The target is the transcription regulator AsnC/Lrp ligand binding domain-containing protein from Heyndrickxia.

Target sequence: MKRLQEKGIIEGFSARVSPKAVGREVVAYMQVSEIKMSTYTEFEKWIVQVPEIVECHRLTGAVSYLLKAAVTSMDHLSKLIDRLTPYGNINTSIVLSSPVAFRCITPVPFEEKQKN

Starting minibinder: NNNGQGSPSPQQVKDMDRYVKAMSEKGMLEMADFIEKHSRNMNKAEALLMLRTLLRYSKDPKLKAKIRRIIRMVEAQ

This is the structural model for those sequences.
């Protein structure tokens, strides 16, 4: 395992925790768009320190960032959104269910990699 | 005013129903308040589906009246 991590094949180790089991009963995705050029660095520096944000991805296209938040309540989510709005336009989607909550990444099958 | 998506599918209704059925009355009030504040930044059809589902499950007349008012506000946007 240590050698695979040193080669960059394994990026790290963590536990997957049920948000509901730890009191984060609301999960939402937020799309951040219309970010001012001057605020990208400031936004990223700030967002990495926000514990409610469990994923943050910079995207190509009209939406600059996709965020996943796990919060304790809708009021908590509303306050989190208020902290995000200075950076851009926020579109929010509440997660109703997660038919695939997580799936481990598996390698491409050996036979396909050996083709031609 | 429903932007091209039409009526919700039976599966969308079932998913929303399951989600709201699990809420407390406090949770329903907080969801209604959230939509009232943030609906311009949500999908309109999904927000309305949530509000109509909340209306079906709420037992509090004051909350029902609030939800009906929020529905009218969102429909007018």
């Amino acid at each position: 395992m240590k050698r695979l991590q040193e080669k960059g094949i394994i990026e790290g180790f963590s536990a997957r925790v049920s948000p509901k089991a730890v009191g984060r009963e609301v999960v939402a995705y937020m799309q951040v768009s219309e970010i001012k050029m001057s605020t990208y660095t400031e936004f990223e520096k700030w967002i990495v320190q926000v514990p409610e944000i469990v994923e943050c991805h910079r995207l190509t296209g009209a939406v600059s960032y996709l965020l996943k938040a796990a919060v304790t309540s809708m009021d908590h989510l509303s306050k989190l959104i208020d902290r995000l709005t200075p950076y851009g336009n926020i579109n929010t989607s509440i997660v109703l269910s997660s038919p695939v909550a997580f799936r481990c990444i598996t390698p491409v099958p050996f036979e396909e990699k050996q083709k031609n | 005013n429903n932007n091209g998506q039409g009526s919700p599918s039976p599966q969308q209704v079932k998913d929303m129903d399951r989600y709201v059925k699990a809420m407390s009355e406090k949770g329903m009030l907080e969801m209604a308040d959230f939509i009232e504040k943030h609906s311009r930044n949500m999908n309109k059809a999904e927000a309305l589906l949530m509000l109509r589902t909340l209306l079906r499950y709420s037992k509090d007349p004051k909350l029902k009246a609030k939800i009906r008012r929020i529905i009218r506000m969102v429909e007018a946007q």

Every structure here is a computed model, and every verdict on binding is a prediction drawn from it, not a measurement.

## Alanine at 15

Does alanine in place of the binder's Asp15 weaken predicted binding? No, it is about the same. Asp15, in the first helix, only grazes Leu96 in a target loop, while alanine rests against it. A methyl group suits a leucine neighbor, but the contact brings no clear gain, and the starting sequence remains the working design.

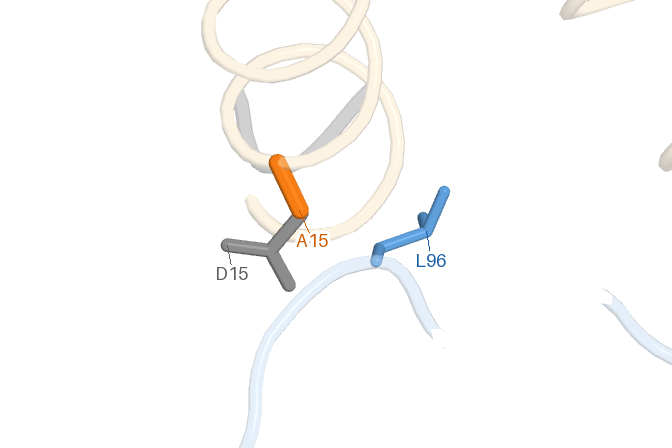
Alanine in place of Asp15 beside the target's Leu96, with the old side chain gray, the new one orange and target residues blue. The close-ups each come from a single predicted structure, whose polar contacts are dashed; a bond that most other predictions lack is treated as absent in the text.

## Phenylalanine at 19, tyrosine at 50

Phenylalanine in place of Tyr19 and tyrosine in place of Met50: keep or toss? Toss; predicted binding worsens sharply. Tyr19, in the first helix, lies against the target's Ile94 and Leu96, but phenylalanine holds only Leu96. In the third helix, position 50 trades a faint touch on Leu96 for packing against Ile94. New backbone hydrogen bonds from the binder's Asn41 and Asn43 do not rescue the design, and neither change can be blamed alone.

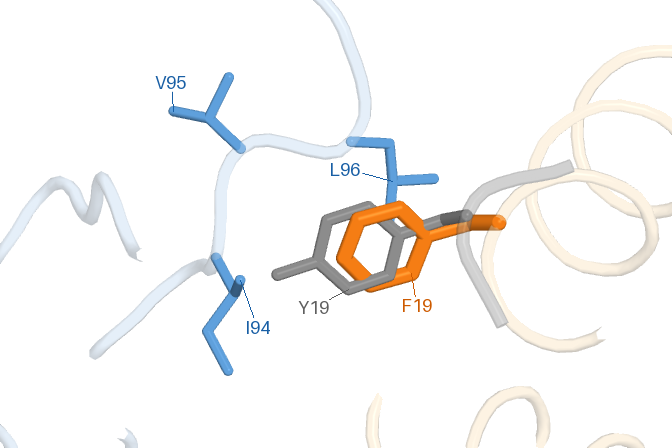
Phenylalanine in place of Tyr19, with the target's Ile94, Val95 and Leu96.

## Valine at 31, asparagine at 38

Will valine in place of Met31 and asparagine in place of His38 let the binder engage more strongly? No, about as strongly, by prediction. Both sit in the second helix. Valine still meets the target's Met74, and asparagine keeps the hydrogen bond to Ser78 and the packing on Ile81, though it no longer packs against Ser78. The binder's Glu30 and Asn41 gain contacts, perhaps compensating. Neither change is kept.

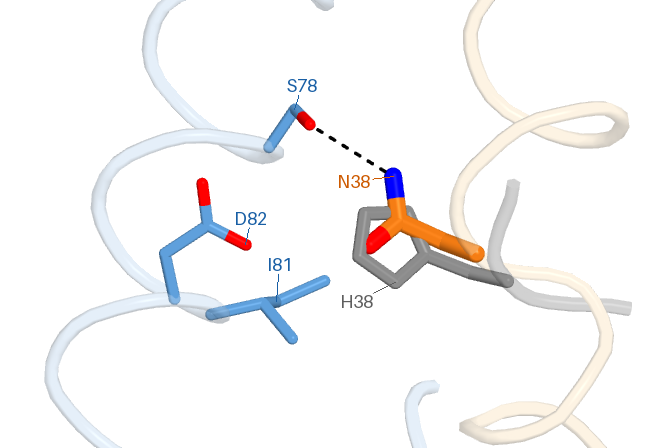
Asparagine in place of His38, with the target's Ser78, Ile81 and Asp82.

## Glutamine at 19

Does glutamine in place of Tyr19 make this a weaker binder? Yes, much weaker in the model. Where the ring covered the target's Ile94 and Leu96, glutamine merely skims them and Val95. A flexible polar chain is probably a poor cover for this greasy patch, and a new hydrogen bond from the binder's Asp15 to the target's Ser97 does not make up for it.

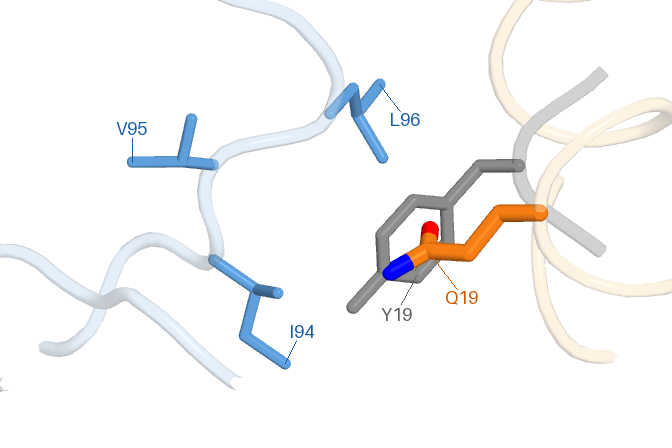
Glutamine in place of Tyr19, with the target's Ile94, Val95 and Leu96.

## Tryptophan at 34

Tryptophan in place of Phe34: keep or toss? Toss; expected binding falls steeply. From the second helix, Phe34 nestles among Met74, Leu77, Ser78 and Ile81 on a target helix. With tryptophan, the binder has no reliable modeled placement, so there are no new contacts to inspect. The double ring may simply not fit.

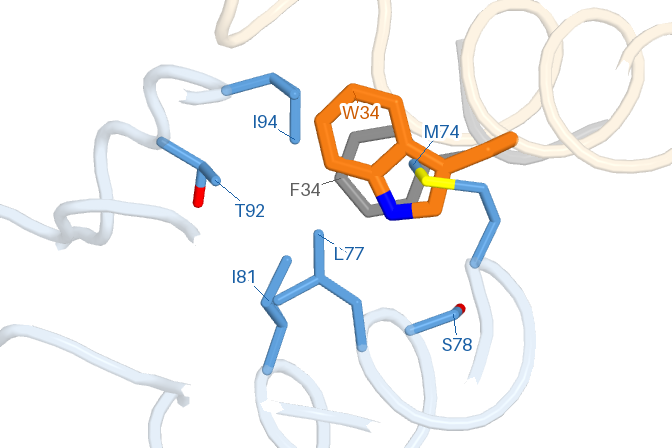
Tryptophan in place of Phe34, with the target's Met74, Leu77, Ser78, Ile81, Thr92 and Ile94.

## Tryptophan at 19, leucine at 38

Will tryptophan in place of Tyr19 and leucine in place of His38 strengthen the hold? No, it is predicted to be far weaker, and the bound arrangement becomes uncertain. Leucine cannot make histidine's hydrogen bond to the target's Ser78, and tryptophan may sit awkwardly over Ile94 and Leu96. Either or both could be responsible.

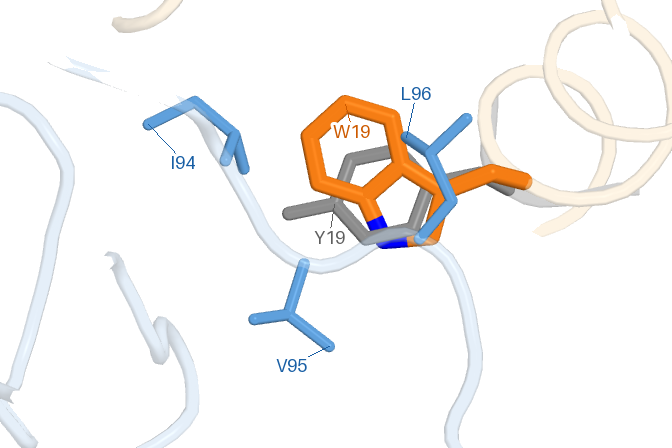
Tryptophan in place of Tyr19, with the target's Ile94, Val95 and Leu96.

## Asparagine at 37

Does asparagine in place of Lys37 weaken the binder? Yes, the prediction is weaker binding. Lys37 reaches from the second helix to form a salt bridge with the target's Asp82. Asparagine, shorter and uncharged, finds no lasting partner, and the lost bridge is the likely cost.

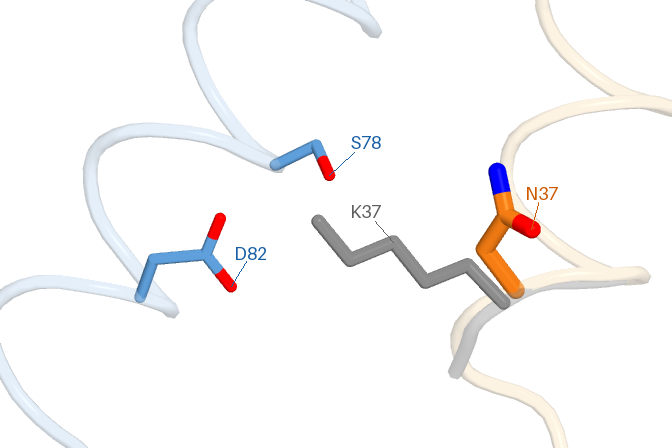
Asparagine in place of Lys37, with the target's Ser78 and Asp82.

## Tyrosine at 34

Tyrosine in place of Phe34: keep or toss? Toss; modeled binding worsens. Tyrosine retains phenylalanine's contacts and even reaches the target's Ile94, so the contacts alone do not explain the loss. Its hydroxyl may be unwelcome in a mostly nonpolar hollow.

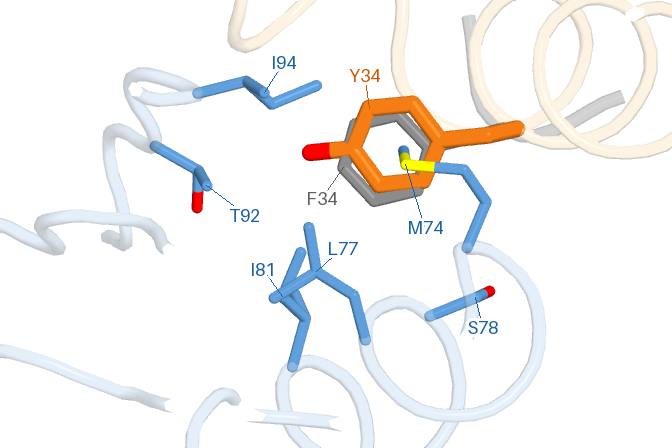
Tyrosine in place of Phe34, with the target's Met74, Leu77, Ser78, Ile81, Thr92 and Ile94.

## Arginine at 37, histidine at 42

Will arginine in place of Lys37 and histidine in place of Met42 tighten the interaction? No, it is expected to be much looser. Arginine hydrogen-bonds to the target's Ser78 instead of pairing with Asp82. In a binder loop, histidine packs against the target's Thr92 and bonds to its backbone, where methionine hardly made contact. The missing salt bridge may contribute, but this design cannot separate the two changes.

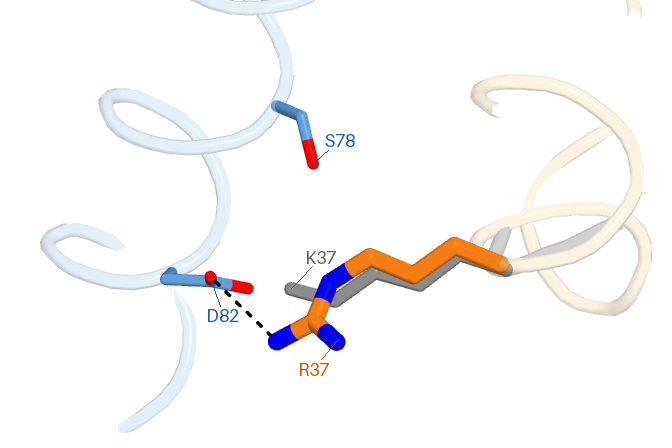
Arginine in place of Lys37, with the target's Ser78 and Asp82.

## Leucine at 16

Does leucine in place of Met16 make a weaker binder? Yes, according to the model. Both residues lean from the first helix onto the target's Leu96, so the contacts offer no explanation. Unbranched, flexible methionine may mold to that surface better.

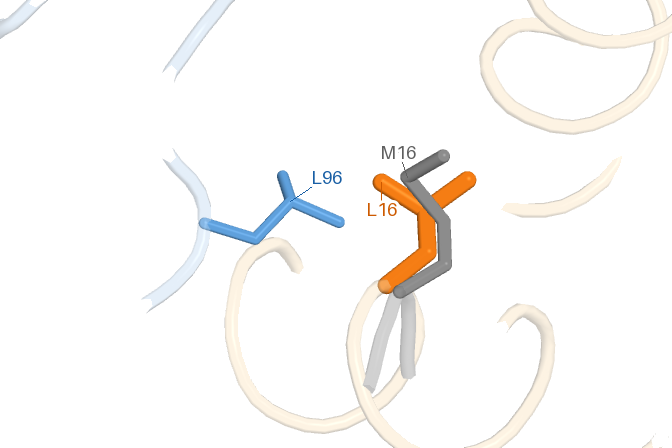
Leucine in place of Met16, with the target's Leu96.

## Isoleucine at 37, phenylalanine at 50

Isoleucine in place of Lys37 and phenylalanine in place of Met50: keep or toss? Toss; predicted binding declines. Phenylalanine settles against the target's Ile94 and Leu96, more than methionine managed, but isoleucine gives up the Asp82 salt bridge and just brushes Ser78. That loss plausibly outweighs any gain, though phenylalanine's own effect is unknown.

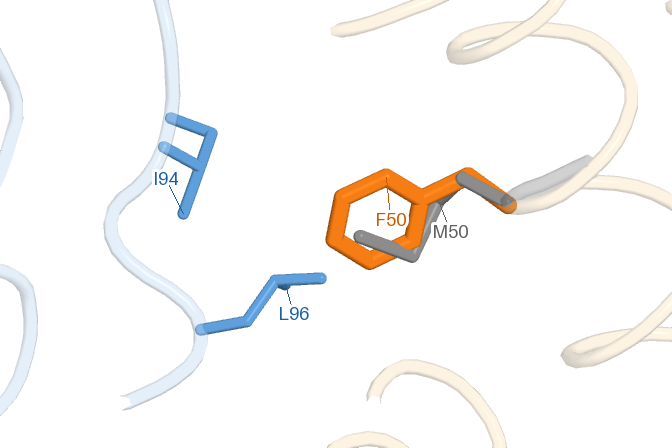
Phenylalanine in place of Met50, with the target's Ile94 and Leu96.

## Serine at 30, tryptophan at 34

Will serine in place of Glu30 and tryptophan in place of Phe34 let the binder engage more strongly? No, far less strongly by prediction, with no dependable bound structure. Glu30, in the second helix, has only glancing contact with the target's Ser73, Met74 and Asp75. Tryptophan alone already caused a similar collapse, so it is the likely culprit, and we learn little about serine.

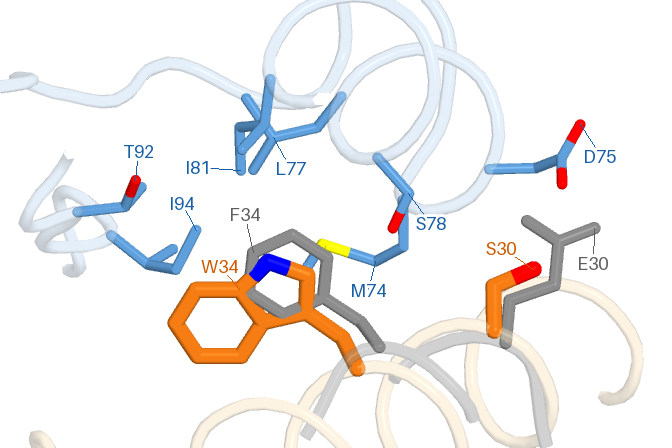
Tryptophan in place of Phe34 and serine in place of Glu30, with the target's Met74, Asp75, Leu77, Ser78, Ile81, Thr92 and Ile94.

## Glycine at 30

Does glycine in place of Glu30 weaken the binder? No, it is predicted to bind more strongly, and this becomes the working design. Of glutamate's light contacts, only the one with the target's Met74 remains, so added packing is not the reason. Removing a negative charge near the target's Asp75 may relieve repulsion, or the helices may benefit from the extra room.

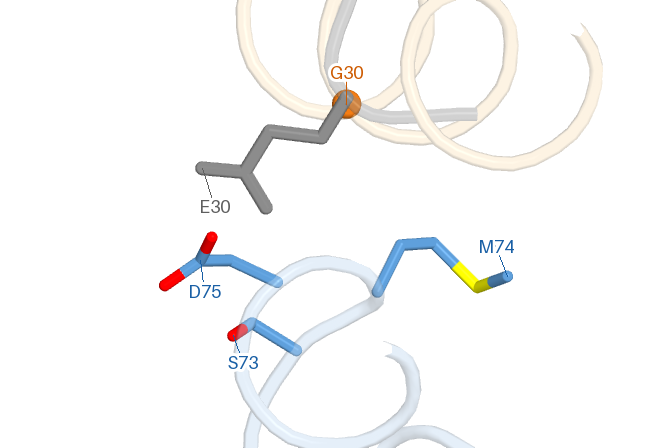
Glycine in place of Glu30, with the target's Ser73, Met74 and Asp75.

## Aspartate at 19

Aspartate in place of Tyr19: keep or toss? Toss; predicted binding drops far below that of the Gly30 working design, and the model cannot place the binder with confidence. A short, charged side chain presumably leaves the target's Ile94 and Leu96 without the broad cover that tyrosine gave.

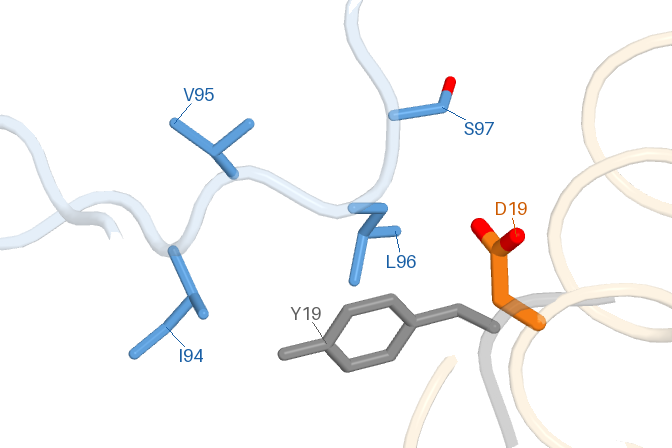
Aspartate in place of Tyr19, with the target's Ile94, Val95, Leu96 and Ser97.

## Histidine at 34, leucine at 50

Will histidine in place of Phe34 and leucine in place of Met50 strengthen binding? No, it is computed to be far weaker, with no trustworthy docked arrangement. Met50 scarcely reaches the target's Leu96, whereas Phe34 is well surrounded. Suspicion therefore falls on putting a polar ring among Met74, Leu77 and Ile81, though neither change is tested alone.

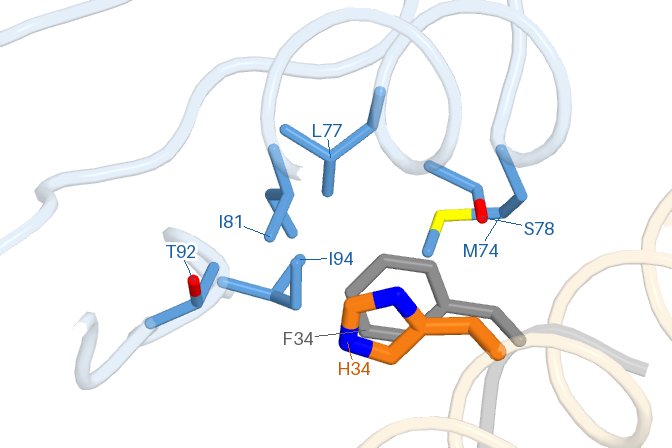
Histidine in place of Phe34, with the target's Met74, Leu77, Ser78, Ile81, Thr92 and Ile94.

## Arginine at 37

Does arginine in place of Lys37, on its own, make a weaker binder? Yes, predicted binding is weaker. This time the salt bridge to the target's Asp82 survives, so the contacts do not account for the decline. Charge is apparently not enough; lysine's slimmer tip may suit the geometry better.

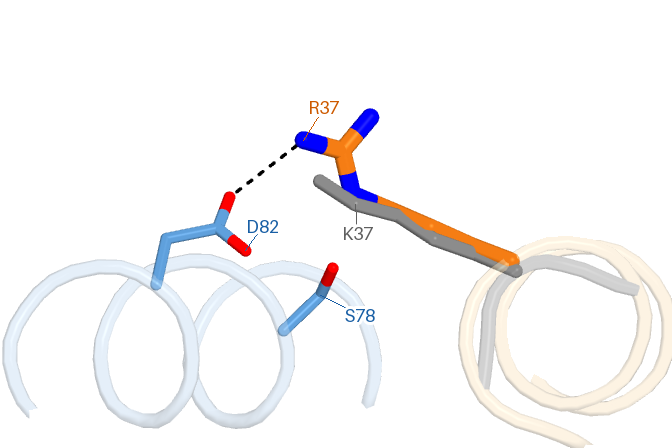
Arginine in place of Lys37, with the target's Ser78 and Asp82.

## Alanine at 15, tryptophan at 38

Alanine in place of Asp15 and tryptophan in place of His38: keep or toss? Keep; predicted binding improves, and both join Gly30 in the working design. Tryptophan preserves histidine's hydrogen bond to the target's Ser78 and its packing on Ser78 and Ile81, then extends over Asp82 and Thr85. The binder's Asn41 also gains a hydrogen bond to the backbone of the target's Ile90. Alanine only grazes Leu96 and made no clear difference alone in the starting design, so the larger ring probably supplies the gain.

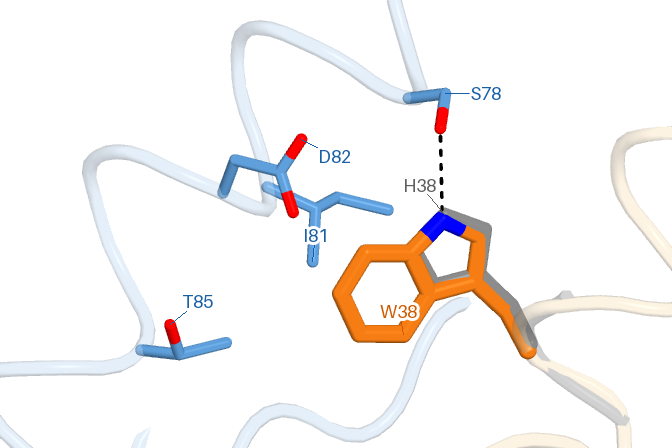
Tryptophan in place of His38, with the target's Ser78, Ile81, Asp82 and Thr85.

## What the target wants

The best design carries Ala15, Gly30 and Trp38. Its interface is modeled with confidence, and its predicted binding is far better than at the start.

Final sequence: NNNGQGSPSPQQVKAMDRYVKAMSEKGMLGMADFIEKWSRNMNKAEALLMLRTLLRYSKDPKLKAKIRRIIRMVEAQ

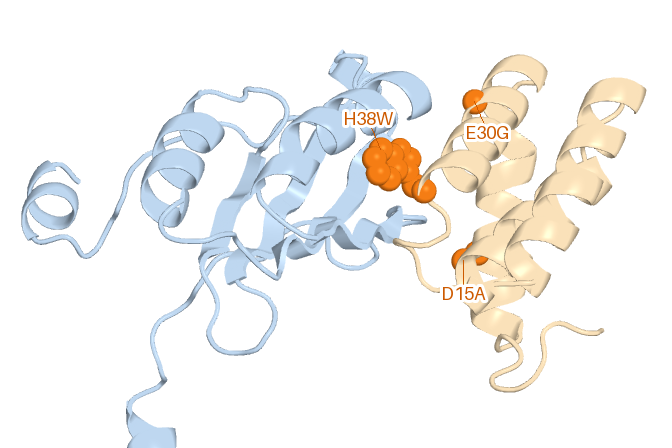
The final complex, with the target pale blue, the binder pale orange and the side chains that differ from the start as orange spheres.

Along the target's helix, the predictions favor phenylalanine at binder position 34, set among Met74, Leu77, Ser78 and Ile81 and now also touching Thr92 on the strand. They favor lysine at 37 for Asp82 and, at 38, a broad ring that can still hydrogen-bond to Ser78. Position 31 supplies nonpolar contact with Met74, and glycine is preferred to glutamate at 30.

Along the target's strand and the loop beyond, the models favor Tyr19 over Ile94 and Leu96, with Met16 also against Leu96. The binder's Asn41, never varied, hydrogen-bonds to Asn89 and to the backbones of Ile90 and Thr92.

The predictions argue against a larger or more polar ring at 34, smaller polar side chains at 19, and losing the salt bridge at 37. Even conservative changes, such as leucine at 16 or arginine at 37, are predicted to cost binding while keeping the same partners.